The target was a PqqD family protein from Bacillota.

Target sequence: MRLIEDHILRRVHGNVVLVPLSDNETDFKGMIVLNHSGEFVCRMLQQDTNRERLIEGLALEYEMKPEQVAADLDAFLSELDACHILIR

Starting nanobody, numbered sequentially along the chain: QVQLAESGGGLVQPGGSLRLSCSASGGIDGLNRMGWYRQAPGKQRELVASIDLYGGGATNYADSVKGRFTISRDNVEKRVYLEMNNLKPEDTAVYYCNANTRFVSYWGQGTQVTVSS

Backbone model:
Amino acid sequence: MRLIEDHILRRVHGNVVLVPLSDNETDFKGMIVLNHSGEFVCRMLQQDTNRERLIEGLALEYEMKPEQVAADLDAFLSELDACHILIR
Amino acid sequence: QVQLAESGGGLVQPGGSLRLSCSASGGIDGLNRMGWYRQAPGKQRELVASIDLYGGGATNYADSVKGRFTISRDNVEKRVYLEMNNLKPEDTAVYYCNANTRFVSYWGQGTQVTVSS
Repeated sequence: MRLIEDHILRRVHGNVVLVPLSDNETDFKGMIVLNHSGEFVCRMLQQDTNRERLIEGLALEYEMKPEQVAADLDAFLSELDACHILIR
Repeated sequence: QVQLAESGGGLVQPGGSLRLSCSASGGIDGLNRMGWYRQAPGKQRELVASIDLYGGGATNYADSVKGRFTISRDNVEKRVYLEMNNLKPEDTAVYYCNANTRFVSYWGQGTQVTVSS
């Protein structure tokens, strides 16, 4: 799975947002505003990866147990999928 | 997707009080913290108050509002309130509800608070 190439990570006012390349905007409407661990996941998704690698990466980077992150990650991946920006 | 709806803004005299409310809807199961930010014209958005949605509900306040503002939550309804007392002209701003999951930060459209005679 990976992010569709039409979307990039941008830093806006100290936040990281996931936005379309079709040159949208300075306001946050219709953008996904990411915290630090959301940015980490989205940077991994710039290449083909899988759920297990994402969980392992988060657990290692943030010193979290895999079970603590799994449900939250699944919800986040489902949100990306519903926005049609995730390639399975 | 989480949607946030703010209410309770308005015009009030110095020394007055207002109560802001924010409700979260949609995919709210992953929310772990809610709070309020404000932005005055020409300034950057700043934290006013936040409250954890887990445990005992740990709170955090900006120094400029401590003792005057109180954040509270309804964790069942995923709703937060900001009680603003002893309001000053410096509190004039657009107040934004903020809600966070582990990965994503959600923002409301904002409600205007104006403190003026």

All structures and binding effects described here were predicted by computation, and none was measured.

## Step 1: Positions 101 and 102

The double replacement T101H/R102T ranked lower than the starting design. In the binder's CDR3 loop, Thr101 and Arg102 had made backbone hydrogen bonds to target Asn35. Arg102 had also bonded to Ser37, lain against Val69 and formed a salt bridge with Asp72. The variant could not be placed reliably, so neither replacement could be singled out.

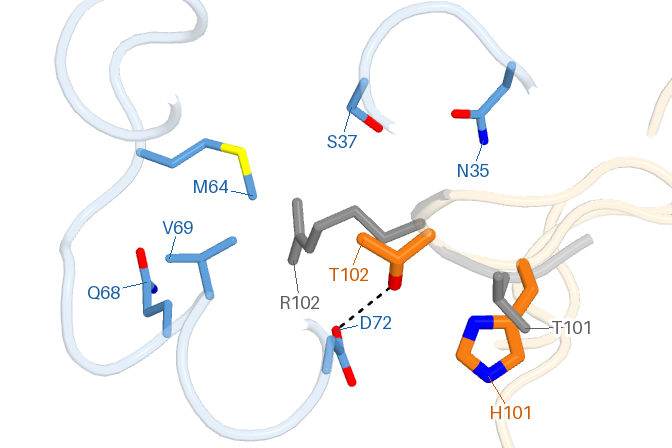
T101H/R102T near target Asn35, Ser37 and Asp72, with old side chains in gray, new ones in orange and target residues in blue. Throughout, dashed lines are the polar contacts of just the one model drawn; the text follows the consensus of the predictions, so the two can differ.

## Step 2: Positions 102, 103 and 106

R102K/F103N/Y106R was predicted to weaken binding greatly, and no dependable complex emerged. Binder Phe103 had occupied a largely hydrophobic pocket formed by the target's helical residues Ser37, Gly38, Val41, Leu58, Asp72, Leu73 and Phe76. A small, polar asparagine probably suited it poorly, although the variant also altered the salt-bridging residue and removed Tyr106, which had hydrogen-bonded to target Glu79.

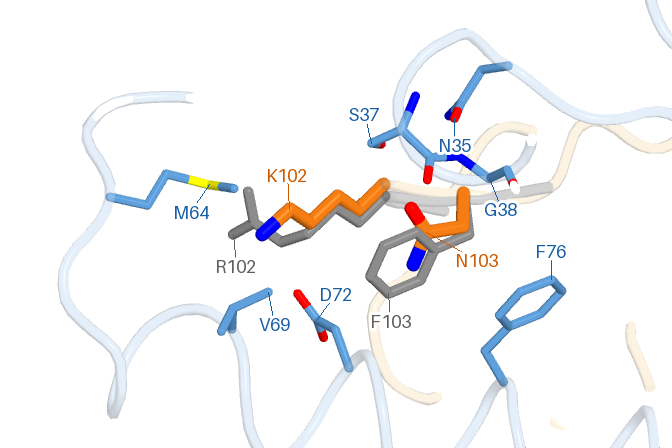
R102K and F103N, laid onto the earlier design's pose, near target Asn35, Asp72 and Phe76.

## Step 3: Positions 102 and 105

With R102M/S105L, predicted affinity was higher, and this design became the running best. Binder Met102 gave up the salt bridge but kept the backbone bonds and the packing against target Val69 and Asp72. Leu105 preserved serine's main-chain bond to Val33, in a target strand, and extended its packing to Leu34 and Asn35. The added nonpolar contact may have helped, but the two replacements were not separated.

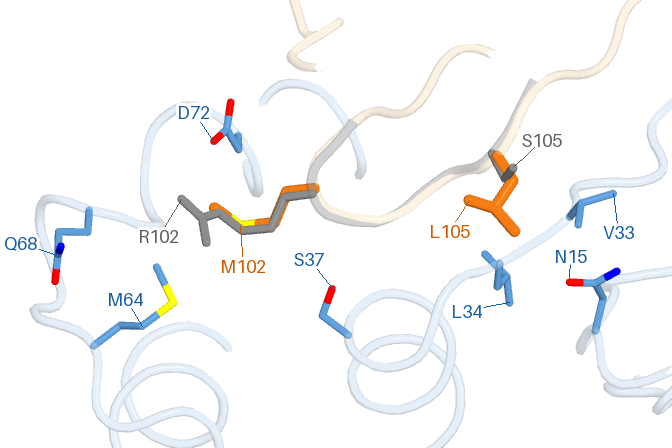
R102M/S105L beside target Val33, Leu34, Ser37 and Asp72.

## Step 4: Position 103

F103I ranked far lower than the running best and left the binder's placement uncertain. Isoleucine is hydrophobic, but it is shorter than phenylalanine and branches next to the backbone. It probably could not reproduce the ring's fit against target Leu58, Leu73 and Phe76.

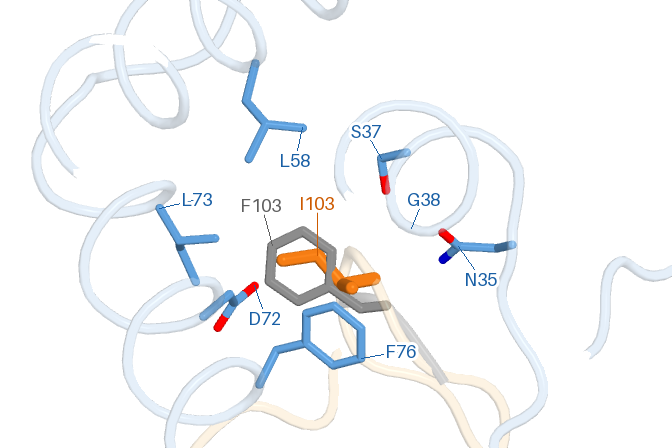
F103I among target Leu58, Leu73 and Phe76.

## Step 5: Position 103

Predicted affinity fell sharply with F103Y, which gave no trustworthy pose. Tyrosine adds only a hydroxyl to the ring. In the target's pocket, that group may have lacked either room or a hydrogen-bonding partner to make up for the loss of surrounding water.

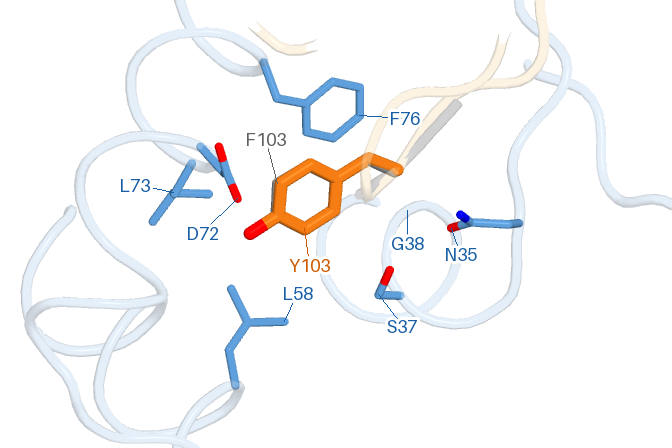
F103Y with target Gly38, Leu58, Leu73 and Phe76.

## Step 6: Positions 103 and 106

The pair F103W/Y106N ranked far lower, with no reliable model of the complex. Tryptophan put a larger ring system at the binder's pocket position, while asparagine may have been too short to reach target Glu79 as Tyr106 had. Either could have contributed.

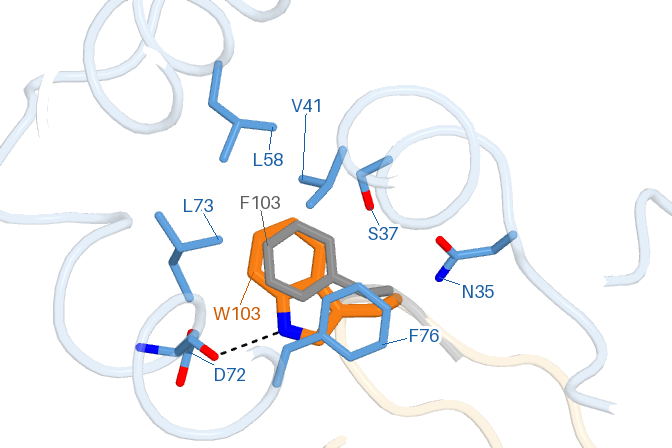
F103W near target Val41, Leu58 and Phe76.

## Step 7: Positions 104 and 105

V104T/L105D was predicted to weaken binding. Binder Thr104 still touched target Ile32 and Phe76, as valine had, but brought a hydroxyl to those nonpolar side chains. Asp105 kept the main-chain bond to target Val33 while losing leucine's packing on Val33, Leu34 and Asn35. Poorer hydrophobic contact at either position could have accounted for the decline.

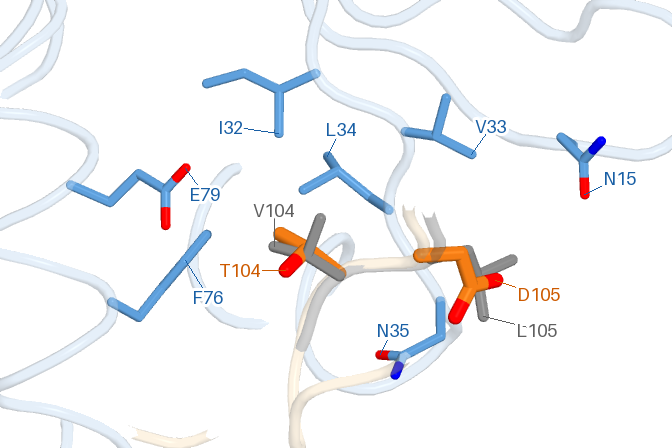
V104T/L105D alongside target Ile32, Val33, Leu34 and Phe76.

## Step 8: Position 105

L105E left predicted affinity about unchanged, and leucine was retained. Binder Glu105 maintained the main-chain bond and packed against target Val33 and Asn35, though not Leu34. A negative charge was therefore tolerated here. Glutamate's extra methylene group may have supplied contact that the shorter aspartate could not.

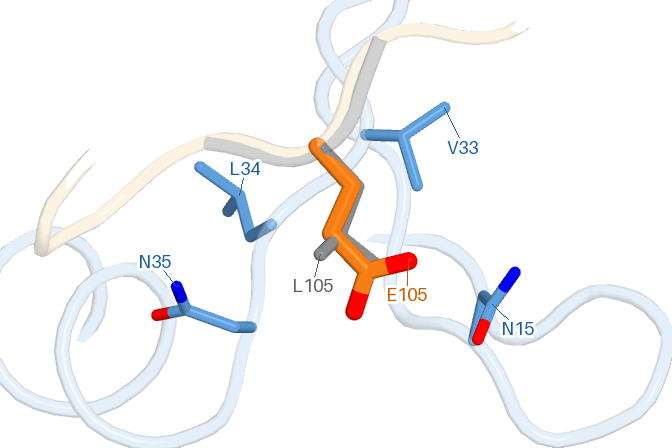
L105E next to target Val33, Leu34 and Asn35.

## Step 9: Position 103

The replacement F103M ranked lower, though the complex remained well defined. Binder Met103 kept the main-chain bond to target Asn35 and the ring's packing partners except Asp72. Its flexible, unbranched side chain apparently adapted to the pocket but filled it less completely than phenylalanine.

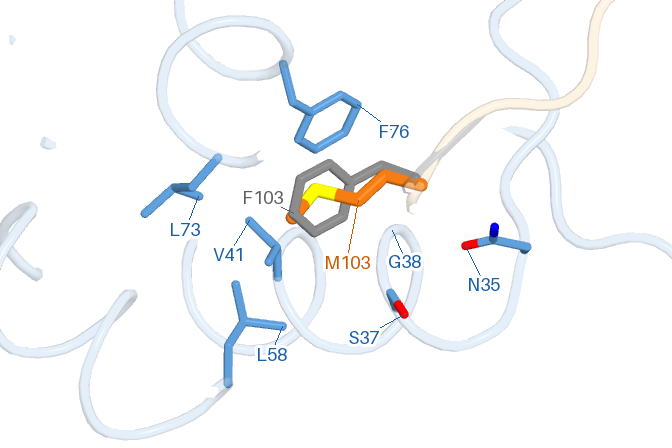
F103M among target Val41, Leu58, Leu73 and Phe76.

## Step 10: Positions 101, 102 and 104

For T101D/M102R/V104T, predicted affinity was much lower, and the binder had no convincing position on the target. Arg102 had been compatible with the starting complex, so suspicion fell more on the new charge beside target Asn35 and the polar threonine facing Ile32 and Phe76. The step could not distinguish these causes.

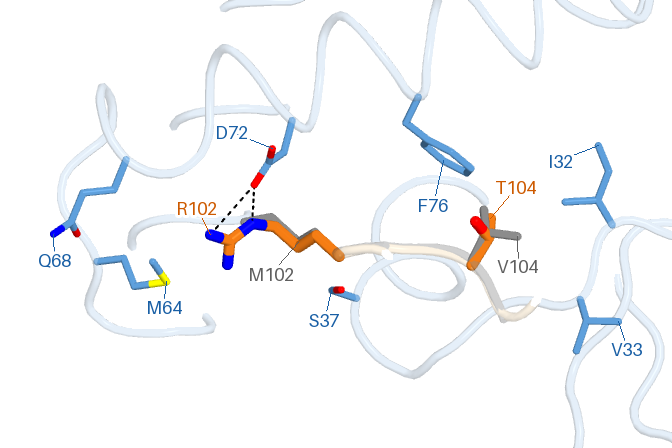
M102R and V104T near target Ile32, Asp72 and Phe76.

## Step 11: Position 103

On its own, F103W was predicted to weaken binding severely, without yielding a credible pose. Tryptophan was thus enough to cause a large loss even with binder Tyr106 intact. Its fused rings were probably too bulky for the space between the target's helices.

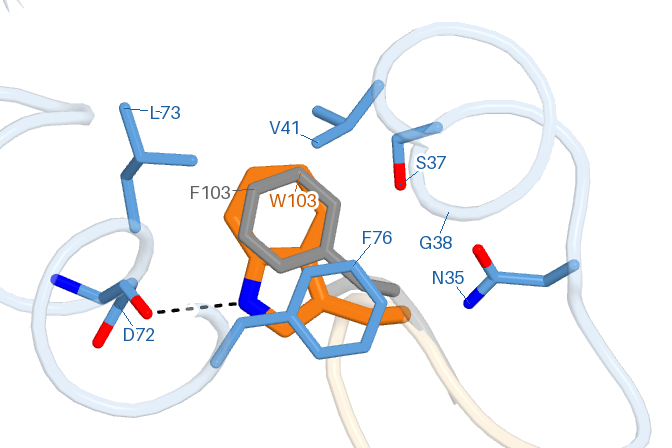
F103W with target Gly38, Val41, Leu73 and Phe76.

## Step 12: Position 103

F103L ranked far below the running best, and its complex was unresolved. Leucine branches farther from the backbone than isoleucine, yet fared similarly. The target's pocket appeared to select for shape as well as hydrophobicity, preferring a flat ring to a short, forked side chain.

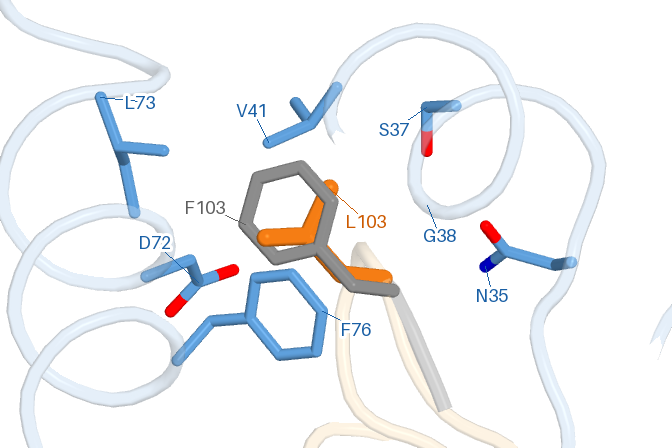
F103L near target Val41, Leu73 and Phe76.

## Step 13: Positions 104 to 106

Predicted affinity was lower with V104I/L105N/Y106Q. Ile104 conserved the binder's nonpolar character opposite target Ile32 and Phe76, but the other replacements removed the leucine lying along Val33 and the tyrosine bonded to Glu79. With no dependable pose, the contacts could not explain the loss.

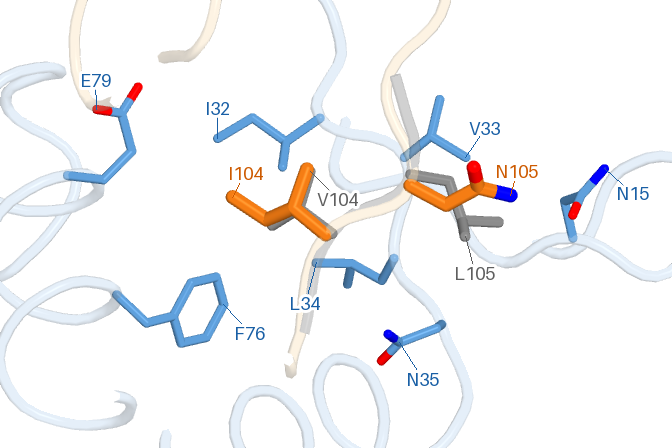
V104I and L105N beside target Ile32, Val33 and Phe76.

## Step 14: Position 103

F103E was predicted to weaken binding greatly, and the binder could not be positioned with confidence. Burying a carboxylate among hydrophobic side chains is costly, and nearby target Asp72 probably added electrostatic repulsion.

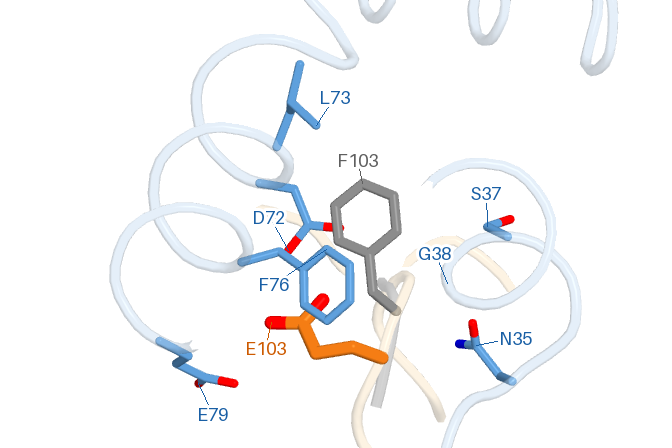
F103E near target Asp72, Leu73 and Phe76.

## Step 15: Positions 104 to 106

The combination V104I/L105Y/Y106L ranked lower. It placed a bulky ring at the binder position adjoining target Val33 and removed the hydroxyl that had bonded to Glu79. No reliable structure emerged to show whether these changes or the larger residue at 104 were responsible.

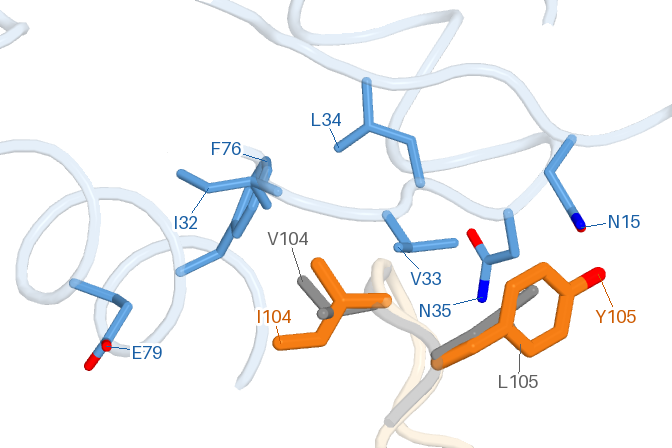
V104I and L105Y with target Ile32, Val33, Leu34 and Glu79.

## Step 16: Position 30

G30I ranked about level with the running best and was not kept. Gly30, in the binder's CDR1 loop, had made no persistent contact with the target. Isoleucine reached Ala75 on a target helix, but this small nonpolar contact brought no evident benefit.

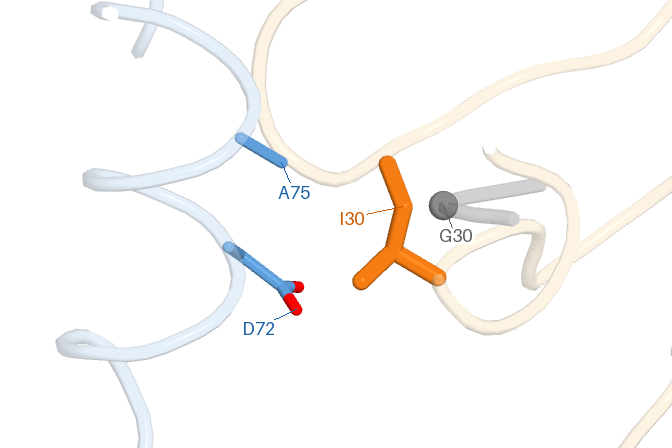
G30I near target Asp72 and Ala75.

## Step 17: Position 30

With G30R, predicted affinity was much higher, making this the running best. Where glycine had offered no side chain, binder Arg30 rested against target Ala75 and formed a salt bridge with Asp72, which had lost its charged partner in step 3. Since isoleucine had also touched Ala75 without a gain, the charge pairing was the likely source of the improvement.

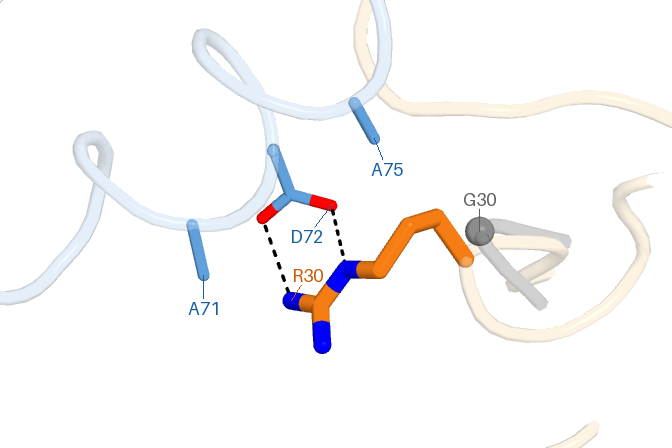
G30R with target Ala71, Asp72 and Ala75.

## Step 18: Positions 56 and 100

G56E/N100E made little difference to predicted affinity, so the running best stood. Binder position 56, in CDR2, had no steady target contact before or after. In CDR3, Glu100 made a hydrogen bond to target Asn35 that asparagine had not, and Leu105 was seen packing on target Leu34. The new bond may have done little more than replace bonds to water.

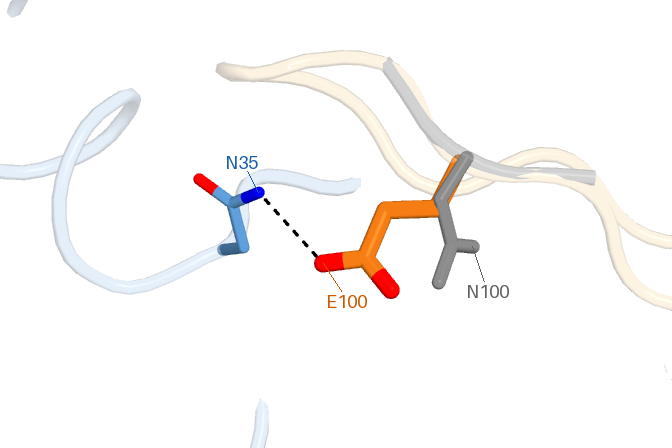
N100E beside target Asn35.

## Step 19: Positions 29, 100 and 104

D29G/N100E/V104I ranked higher and became the running best. Binder Glu100 again bonded to target Asn35, and Ile104 added Glu79 to valine's contacts with Ile32 and Phe76. Gly29 only grazed target Ala75, where aspartate had made no lasting contact.

Other binder residues shifted as well. Ile28 now packed on target Ala75 and Ser78, and Gln1 made a backbone hydrogen bond to Glu79, while Arg30 lost its contact with Ala75 and Tyr106 its bond to Glu79. Glycine's flexibility, or the removal of a negative charge near an acidic helix, may have let CDR1 settle closer, but no replacement could be credited alone.

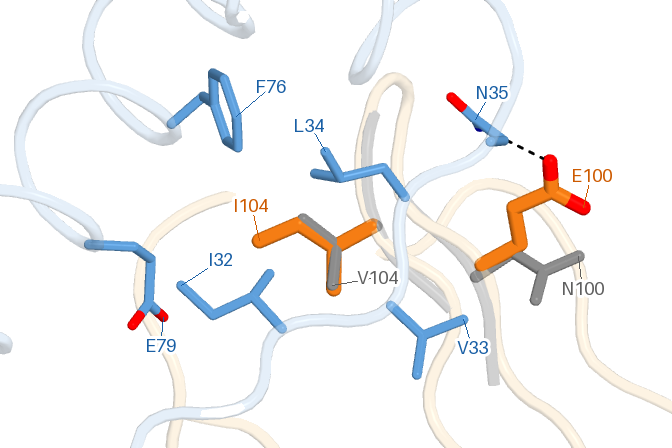
N100E and V104I near target Ile32, Asn35, Phe76 and Glu79.

## What the predictions favored

The best design overall carried D29G/G30R/N100E/R102M/V104I/S105L. It ranked far higher than the starting nanobody, and its interface was modelled with confidence.

Final sequence: QVQLAESGGGLVQPGGSLRLSCSASGGIGRLNRMGWYRQAPGKQRELVASIDLYGGGATNYADSVKGRFTISRDNVEKRVYLEMNNLKPEDTAVYYCNAETMFILYWGQGTQVTVSS

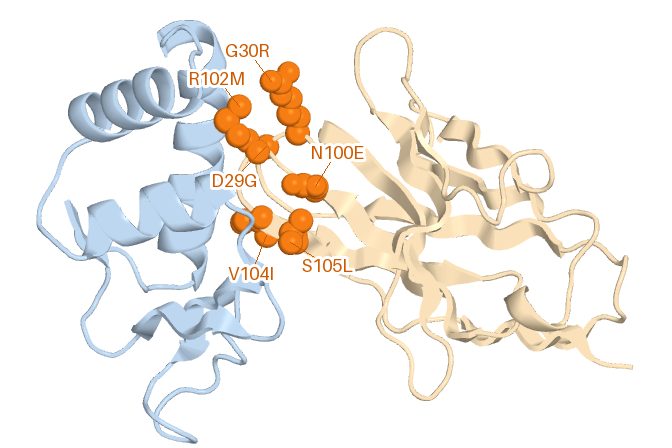
The whole final complex, with the target in pale blue, the binder in pale orange and side chains that differ from the start as orange spheres.

Above all, the predictions favored phenylalanine at binder position 103, filling the pocket lined by target Val41, Leu58, Leu73 and Phe76. Methionine held the pose at a cost, while the branched, larger aromatic and polar alternatives all ranked far lower.

Around this anchor, binder residues 101 to 103 made backbone bonds to target Asn35, and residue 105 paired with the main chain of Val33. The favored side chains were threonine at 101, methionine at 102 against target Val69 and Asp72, valine or isoleucine at 104 against Ile32 and Phe76, and one long enough to lie along the target strand at 105, such as leucine or glutamate.

In the binder's CDR1, the predictions favored arginine at 30 to pair with target Asp72, where nonpolar contact alone had achieved little. The best design also had Gly29, with Ile28 against the helix bearing target Ala75, Ser78 and Glu79.

The changes to avoid were, most clearly, any replacement of binder Phe103. Replacing Thr101 or Tyr106, or making position 104 polar, also accompanied lower predicted affinity, although each was tried only together with other replacements.